# Mutating a nanobody against a DUF2314 domain

The nanobody covers a surface of two kinds on its target, a DUF2314 domain-containing protein from Betaproteobacteria. One part is built around strands carrying acidic and aromatic side chains. The other consists of loops that offer hydrophobic side chains and exposed backbone.

Target sequence: MCNCKHTAEDFELASEAPFNPTLIEVDSEWFEIGLQDVEYMEENFPDTFSIPEKEIRESIPVGMMAKVIVDWGIEDVPNERFWFEVTSTQVDDVGNLAYFGVLRNNTIVAPWGAMMGPIYVWNICDVDVEEFLNRHAVGCACDRCQQIELAA

Starting nanobody: QVQLVESGGGLVQPGGSLRLSCAASGITISDYQMGWYRQAPGKQRELVARSNPYGDTEYADSVKGRFTISRDNDKSTVYLQMNSLKPEDTAVYYCNILIKNRPRRKLRISWGQGTQVTVSS

The two are predicted to dock like this:
Amino acid sequence: MCNCKHTAEDFELASEAPFNPTLIEVDSEWFEIGLQDVEYMEENFPDTFSIPEKEIRESIPVGMMAKVIVDWGIEDVPNERFWFEVTSTQVDDVGNLAYFGVLRNNTIVAPWGAMMGPIYVWNICDVDVEEFLNRHAVGCACDRCQQIELAA
Amino acid sequence: QVQLVESGGGLVQPGGSLRLSCAASGITISDYQMGWYRQAPGKQRELVARSNPYGDTEYADSVKGRFTISRDNDKSTVYLQMNSLKPEDTAVYYCNILIKNRPRRKLRISWGQGTQVTVSS
């Protein structure tokens, strides 16, 4: 069995899995994008690639920023790392936790605020807990801060 | 075949102005997002300004208030008016068009060849 490296063929094989394709909104229309499998990347390149613990990546609350690596599927457009803000979650037809959110970077393709998803736990290469807490200072009465305090 | 041709670049002193044009052929631009990007030596290409079919615009923070994107759908042309130019604006400026393949739910980009803007005293 090939101990597969991070190649285009490997991504094609992964994209044939039973997961829903990730979609992003451009001008009120939905288009398919690819998200990298960062668990695969960490497993195969551990000296240079590291991601948060799975327990952290599985428990991202609404309002928190998370980072993914997107493959736009466009010739001569490199993969981009960008942040999204989680707006909702659901469990897909095969039992996987899926995040949905809005883009919080300007990217070469899609604008700040573009809606996107599903995004799976294995797609998340970073989370920004500190930014979330700073934006929602201690004693903040907004709905998101109240929900975090109740869940804690 | 879609082709984009930029023009209007050049050498200008700090505080000066330039107007870039991007003429599209082989496509009617009214249905597509178009934008201006720039690339300085040793850096990645970055967004400068973007315009969608609904009239929404987006600007990089570094150019807000100084640059204005506009389009003329009848001439299949997008423009970038650059005012109050600074040395850090020096780059090759590219336009692009984001082409939609609706049946396959895919996006493509066509780029122009670029036009050099140099801001130097």

Numbering is sequential along each chain and follows no antibody scheme. The target's acidic patch comprises Asp27, Glu29 and Glu32. Its Phe31 and Ile74 provide nonpolar surface, and its loop from Asn106 to Pro111 meets the nanobody's framework and all three CDRs.

Structures and outcomes alike are computed, so every change in binding is a prediction rather than a measurement. Each step mutates the parent, the best nanobody so far.

## Step 1: Q33R

Gln33, in CDR1, hydrogen-bonds to the backbone of target Val109. Arginine here is predicted to strengthen binding, and the mutant becomes the parent.

Arg33 bonds to the backbone of both target Ile108 and Val109, although binder Leu98 loses contact with Val109. The longer side chain, rich in hydrogen-bond donors, probably suits the loop's exposed carbonyls.

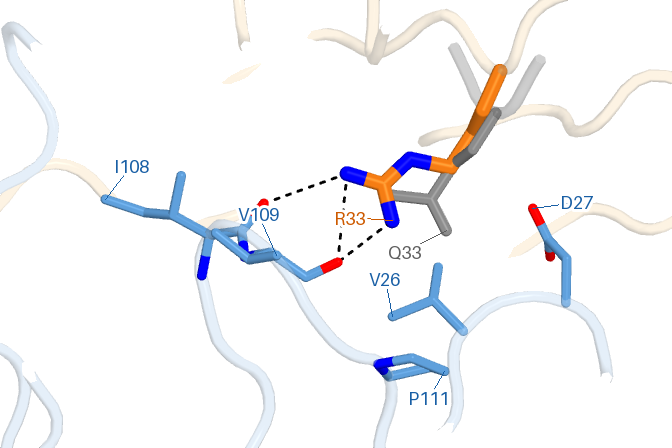
Q33R, with the old side chain in gray, the new one in orange, and target residues including Ile108 and Val109 in blue. Each close-up shows one of several predicted models, with close polar atoms joined by dashes; the discussion ignores those that don't recur across predictions.

## Step 2: K100R and K106N

In CDR3, Lys100 forms salt bridges with target Asp27 and Glu29 and lies against Phe31, while binder Lys106 pairs with target Glu32. The double mutant ranks far worse, and the parent stays.

The nanobody can no longer be placed reliably. Asparagine gives up a charge, and arginine's broad head may fit poorly where lysine sits, but either mutation could be responsible.

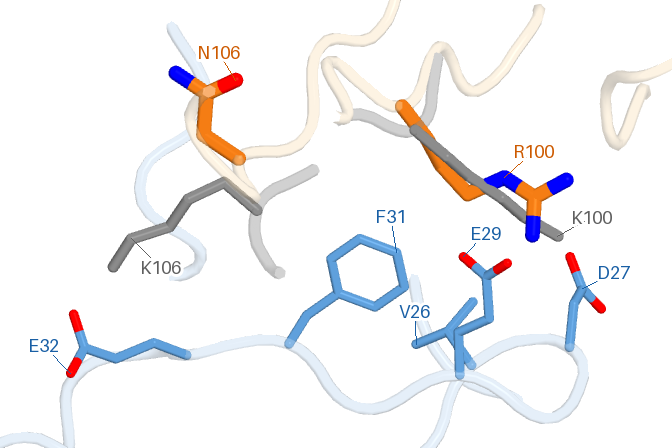
K100R and K106N, with target Asp27, Glu29, Phe31 and Glu32.

## Step 3: R50S and N52R

In CDR2, Arg50 hydrogen-bonds to the backbone of target Thr107, Ile108 and Ala110, and binder Asn52 bonds to target Asp27. Replacing both is predicted to weaken binding greatly, so neither mutation is kept.

No dependable binding geometry emerges. Serine is probably too short to span the loop, and an arginine at position 52 does not appear to compensate.

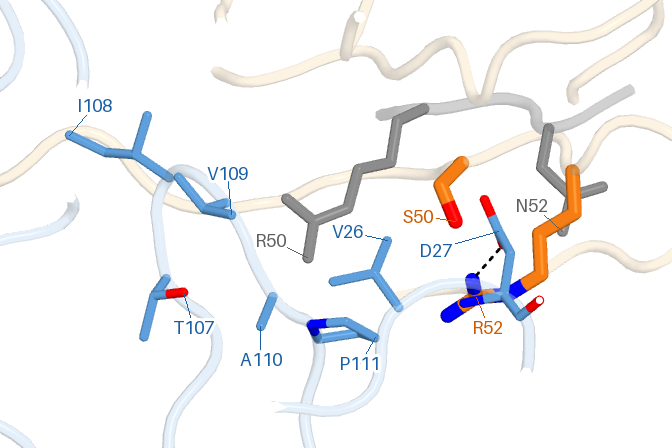
R50S and N52R, with target Asp27 and the loop from Thr107 to Pro111.

## Step 4: Y54H and K100I

Tyr54 of CDR2 grazes target Asp27, and binder Lys100 bridges target Asp27 and Glu29 beside Phe31. This pair comes out far behind in the prediction and is dropped.

The modelled complex is too uncertain to read. Isoleucine cannot form salt bridges, which makes it the likelier cause, though the histidine may contribute.

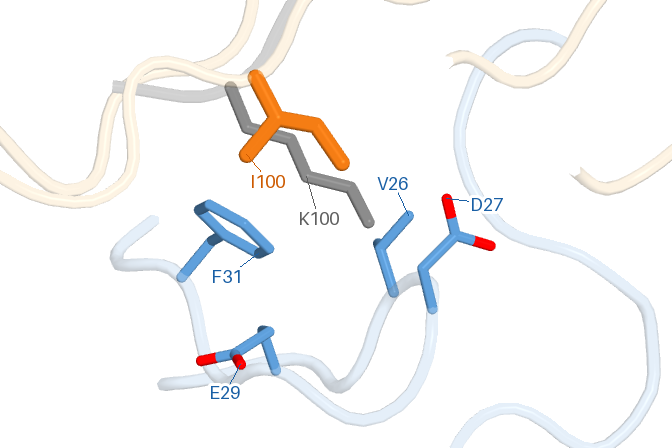
K100I, with target Val26, Asp27, Glu29 and Phe31.

## Step 5: E58D and K100L

Glu58 of CDR2, which rests against target Pro111, is shortened, and leucine replaces the lysine between target Asp27 and Glu29. The combination is predicted to be very harmful, leaving the parent unchanged.

Again the placement is unreliable. Leucine could in principle meet target Phe31, but it would leave the neighbouring carboxylates without this positive partner.

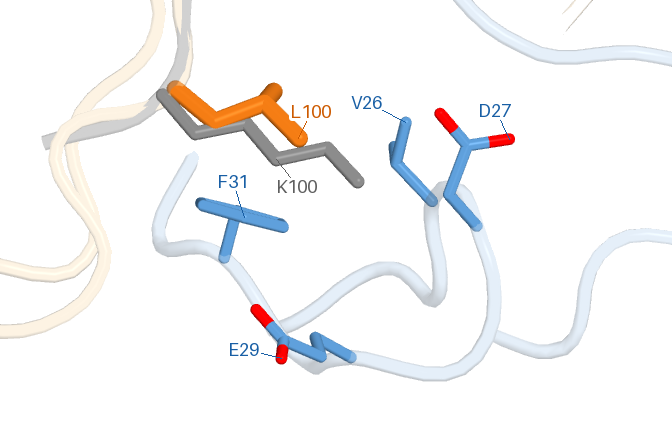
K100L beside target Asp27, Glu29 and Phe31.

## Step 6: K106Y and I109V

Both mutations lie in CDR3, where Lys106 pairs with target Glu32 and binder Ile109 nestles against target Ile74 and Val77. Together they are predicted to diminish binding sharply and are discarded.

There is no trustworthy complex to inspect. Lost charge at position 106 is a possible link with step 2, but the smaller valine may also loosen the hydrophobic contact.

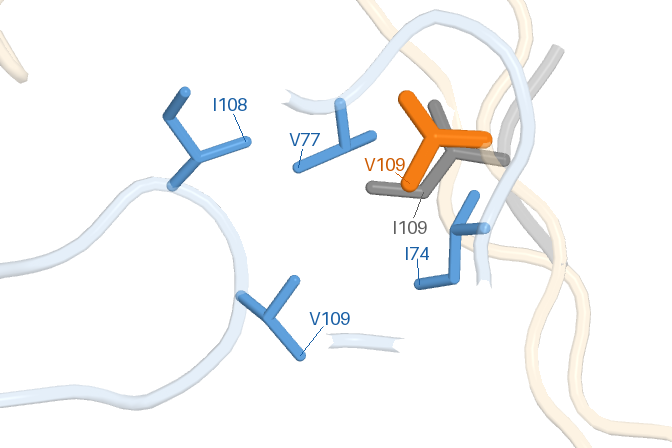
I109V, with target Ile74, Val77, Ile108 and Val109.

## Step 7: E58D and R104T

Binder Glu58 leans on target Pro111, while Arg104 of CDR3 has no consistent partner on the target. The mutations are predicted to be harmless but bring no gain, so the parent stands.

Asp58 only brushes target Asn106 and Pro111, and binder Thr104 stays unengaged. Not every positive charge in CDR3 seems necessary, and the tolerance of E58D points to K100L as the problem in step 5.

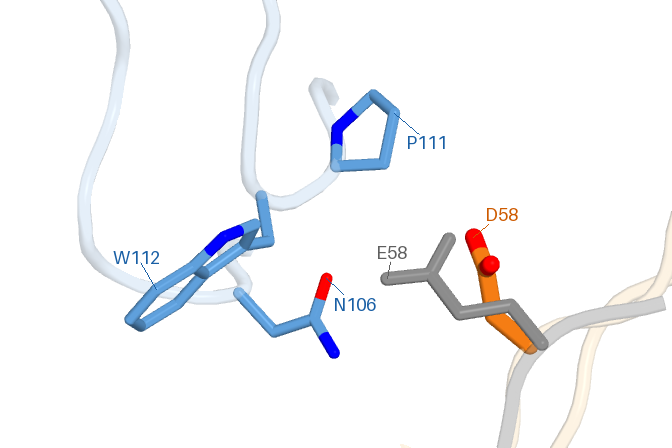
E58D, with target Asn106, Pro111 and Trp112.

## Step 8: R33Q and E58D

Binder Arg33, bonded to the backbone of target Ile108 and Val109, reverts to glutamine, while binder Glu58 is again shortened beside target Pro111. The variant ranks worse and is set aside.

On the target backbone, Gln33 reaches only Val109, and binder Arg50 lets go of Ile108. Binder Asp58 makes the same faint contacts as before. Given steps 1 and 7, the reversion probably explains the decline.

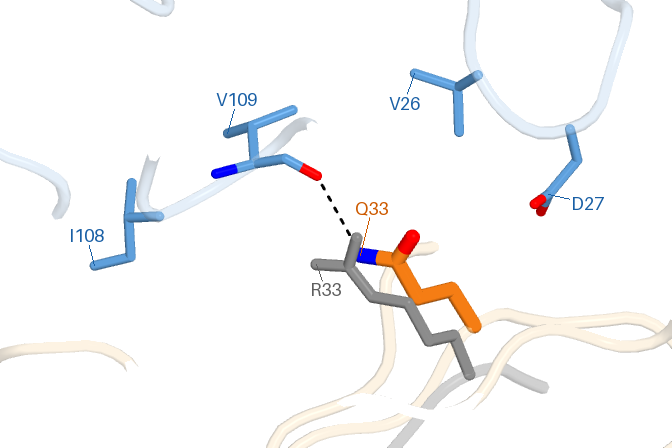
R33Q, with target Val26, Asp27, Ile108 and Val109.

## Step 9: N52D and L107F

Asn52 of CDR2 hydrogen-bonds to target Asp27, and Leu107 of CDR3 sits against target Phe31 and Ile74. The prediction puts this variant far behind the parent, which is retained.

No convincing arrangement of the two proteins results. The new aspartate may repel target Asp27, or phenylalanine may crowd a space suited to leucine.

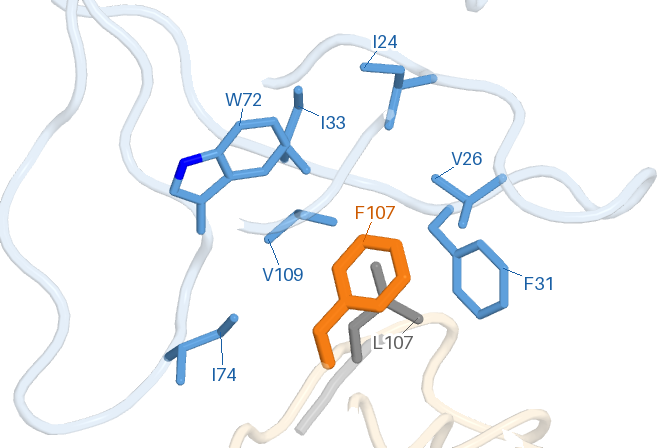
L107F among target residues including Phe31, Trp72 and Ile74.

## Step 10: Y32N and Y54G

Tyr32 of CDR1 makes no lasting target contact, and Tyr54 of CDR2 only skims target Asp27. Replacing them is predicted to weaken binding severely, and the parent stays.

Neither new residue engages the target. Binder Arg50 loses its bonds to target Ile108 and Ala110, and binder Asn52 releases target Asp27. New packing, of binder Lys100 against target Asp27 and binder Ile109 against target Ile108, does not make up the loss. Glycine may leave CDR2 too flexible, though an effect of Y32N cannot be excluded.

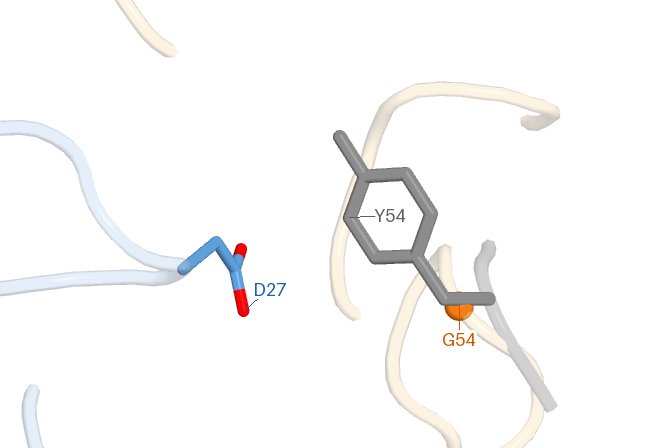
Y54G beside target Asp27.

## Step 11: Y54R

Binder Tyr54, in light contact with target Asp27, now changes alone. Arginine ranks about the same and is not carried forward.

Arg54 finds no stable partner despite the nearby acid, and binder Arg105 loses its salt bridge to target Glu32. The aromatic ring appears dispensable, which adds to the suspicion on K100I in step 4.

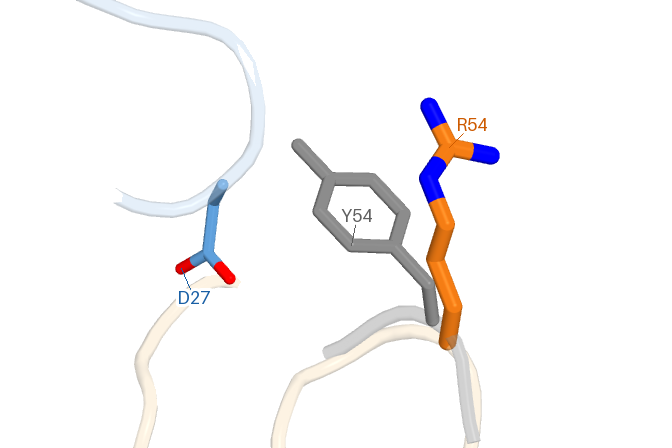
Y54R beside target Asp27.

## Step 12: Y32H and Y59W

Neither Tyr32 of CDR1 nor Tyr59 of CDR2 touches the target consistently. Mutating both is predicted to boost binding, and this design becomes the parent.

His32 remains unengaged, and binder Trp59 makes only glancing contact with target Asn106. The contacts do not explain the gain, and neither mutation can be credited alone.

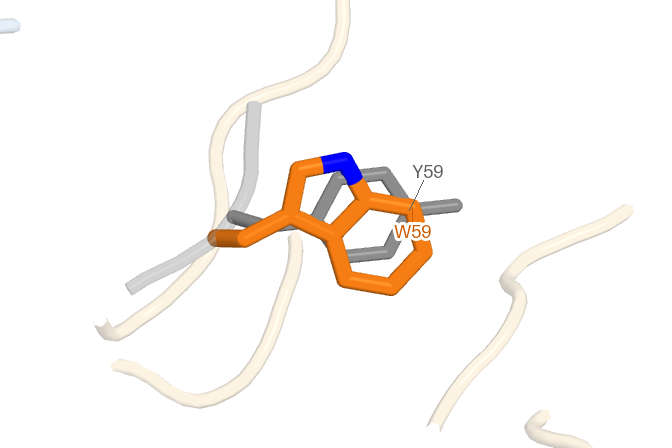
Y59W, with no target residue near enough to be drawn.

## Step 13: E58D and R108N

Binder Glu58 still rests on target Pro111, and Arg108 of CDR3 just reaches target Ile74. This pair comes out ahead in the prediction, and both mutations join the parent.

Asp58 lightly touches target Pro111, Asn108 does the same with target Ile74, and binder Leu107 loses its contact with that isoleucine. Nothing here clearly accounts for the gain. Step 7 hints that R108N matters more, but that comparison involves a different parent.

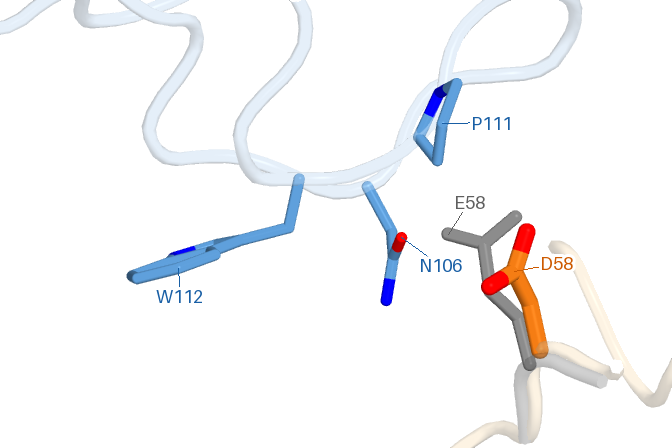
E58D near target Asn106, Pro111 and Trp112.

## Step 14: D58I and R105F

Binder Asp58 grazes target Pro111, while Arg105 of CDR3 holds target Glu32 through a salt bridge and a hydrogen bond between their backbones. The two hydrophobic replacements rank far worse and are rejected.

The binding mode becomes uncertain. Phenylalanine removes a charge and might disturb the backbone pairing. Since step 11 loses the same salt bridge harmlessly, that bridge alone is an unlikely explanation, and Ile58 may share the blame.

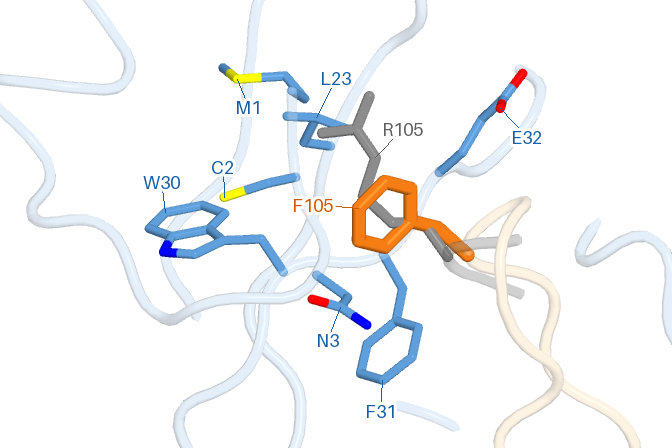
R105F, with target residues including Leu23, Trp30, Phe31 and Glu32.

## Step 15: R33V

Valine replaces the CDR1 arginine that bonds to the backbone of target Ile108 and Val109. This single mutation is predicted to be very harmful, so Arg33 stays.

Val33 merely brushes target Asp27. Binder Leu98 regains target Val109, but binder Arg50 loses its bonds to target Ile108 and Ala110, and binder Lys100 no longer packs against target Asp27. As in step 8, Arg33 seems both to hold the loop and to support Arg50.

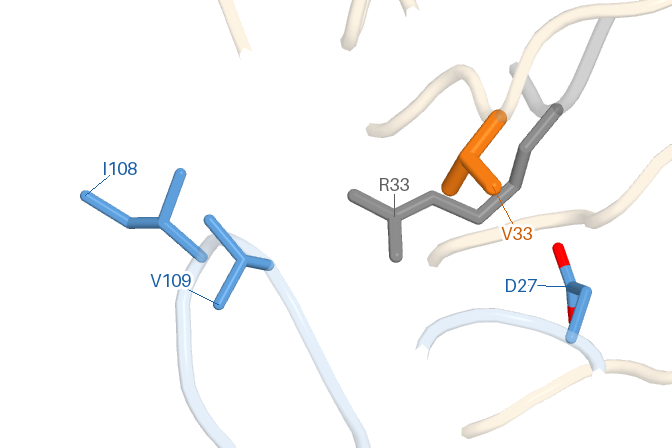
R33V, with target Asp27, Ile108 and Val109.

## Step 16: Y54W and K100P

In this parent, Tyr54 lies against target Asp27, while binder Lys100 contacts target Phe31 and bridges Asp27 and Glu29. The mutations are predicted to diminish binding greatly and are not kept.

Trp54 retains contact with target Asp27 and Pro100 with target Phe31, but the lysine's salt bridges vanish. Binder Arg33 leaves the loop backbone to pair with target Asp27, and binder Arg50 releases target Ala110. Plausibly the unpaired acid draws Arg33 away, and proline may also distort CDR3.

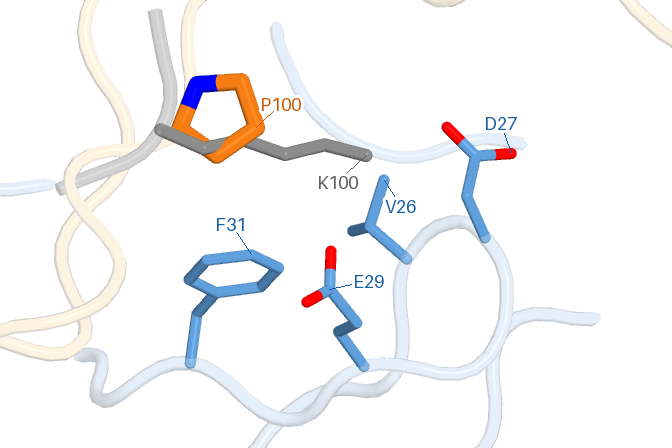
K100P, with target Val26, Asp27, Glu29 and Phe31.

## The final design: Y32H, Q33R, E58D, Y59W and R108N

The best design is the parent from step 13. It ranks far better than the starting nanobody, and its interface is predicted with confidence.

Final sequence: QVQLVESGGGLVQPGGSLRLSCAASGITISDHRMGWYRQAPGKQRELVARSNPYGDTDWADSVKGRFTISRDNDKSTVYLQMNSLKPEDTAVYYCNILIKNRPRRKLNISWGQGTQVTVSS

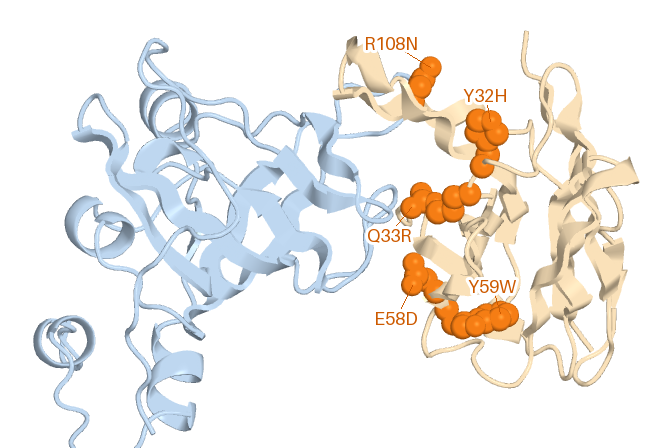
The final complex, with the target in pale blue, the binder in pale orange, and side chains that differ from the start as orange spheres.

## What this target wants from a binder

The predictions favor long hydrogen-bond donors facing the target backbone from Thr107 to Ala110, supplied by binder Arg33 and Arg50. The evidence is cleanest at position 33, where arginine outranks glutamine and far outranks valine.

At the acidic patch they favor well-placed positive charges: binder Lys100 for target Asp27 and Glu29, Arg102 for target Glu29, and Arg105 and Lys106 for target Glu32. Every variant lacking Lys100 ranks far worse, even with arginine there, although each carries a second mutation. The binder's neutral Asn52 adds a hydrogen bond to target Asp27.

Nonpolar contacts complete the modelled interface, with binder Leu107 on target Phe31, Ile109 on target Ile74 and Val77, and framework Tyr37 and Trp111 on target Ile108. Binder positions 32, 54, 58, 59, 104 and 108 accept some substitutions.

The predictions argue against shortening the loop-binding arginines or stripping charge from the residues facing the acids. More tentatively, because these mutations come in pairs, they disfavor an acid at binder position 52, glycine at 54, and resizing the hydrophobic side chains at 107 and 109.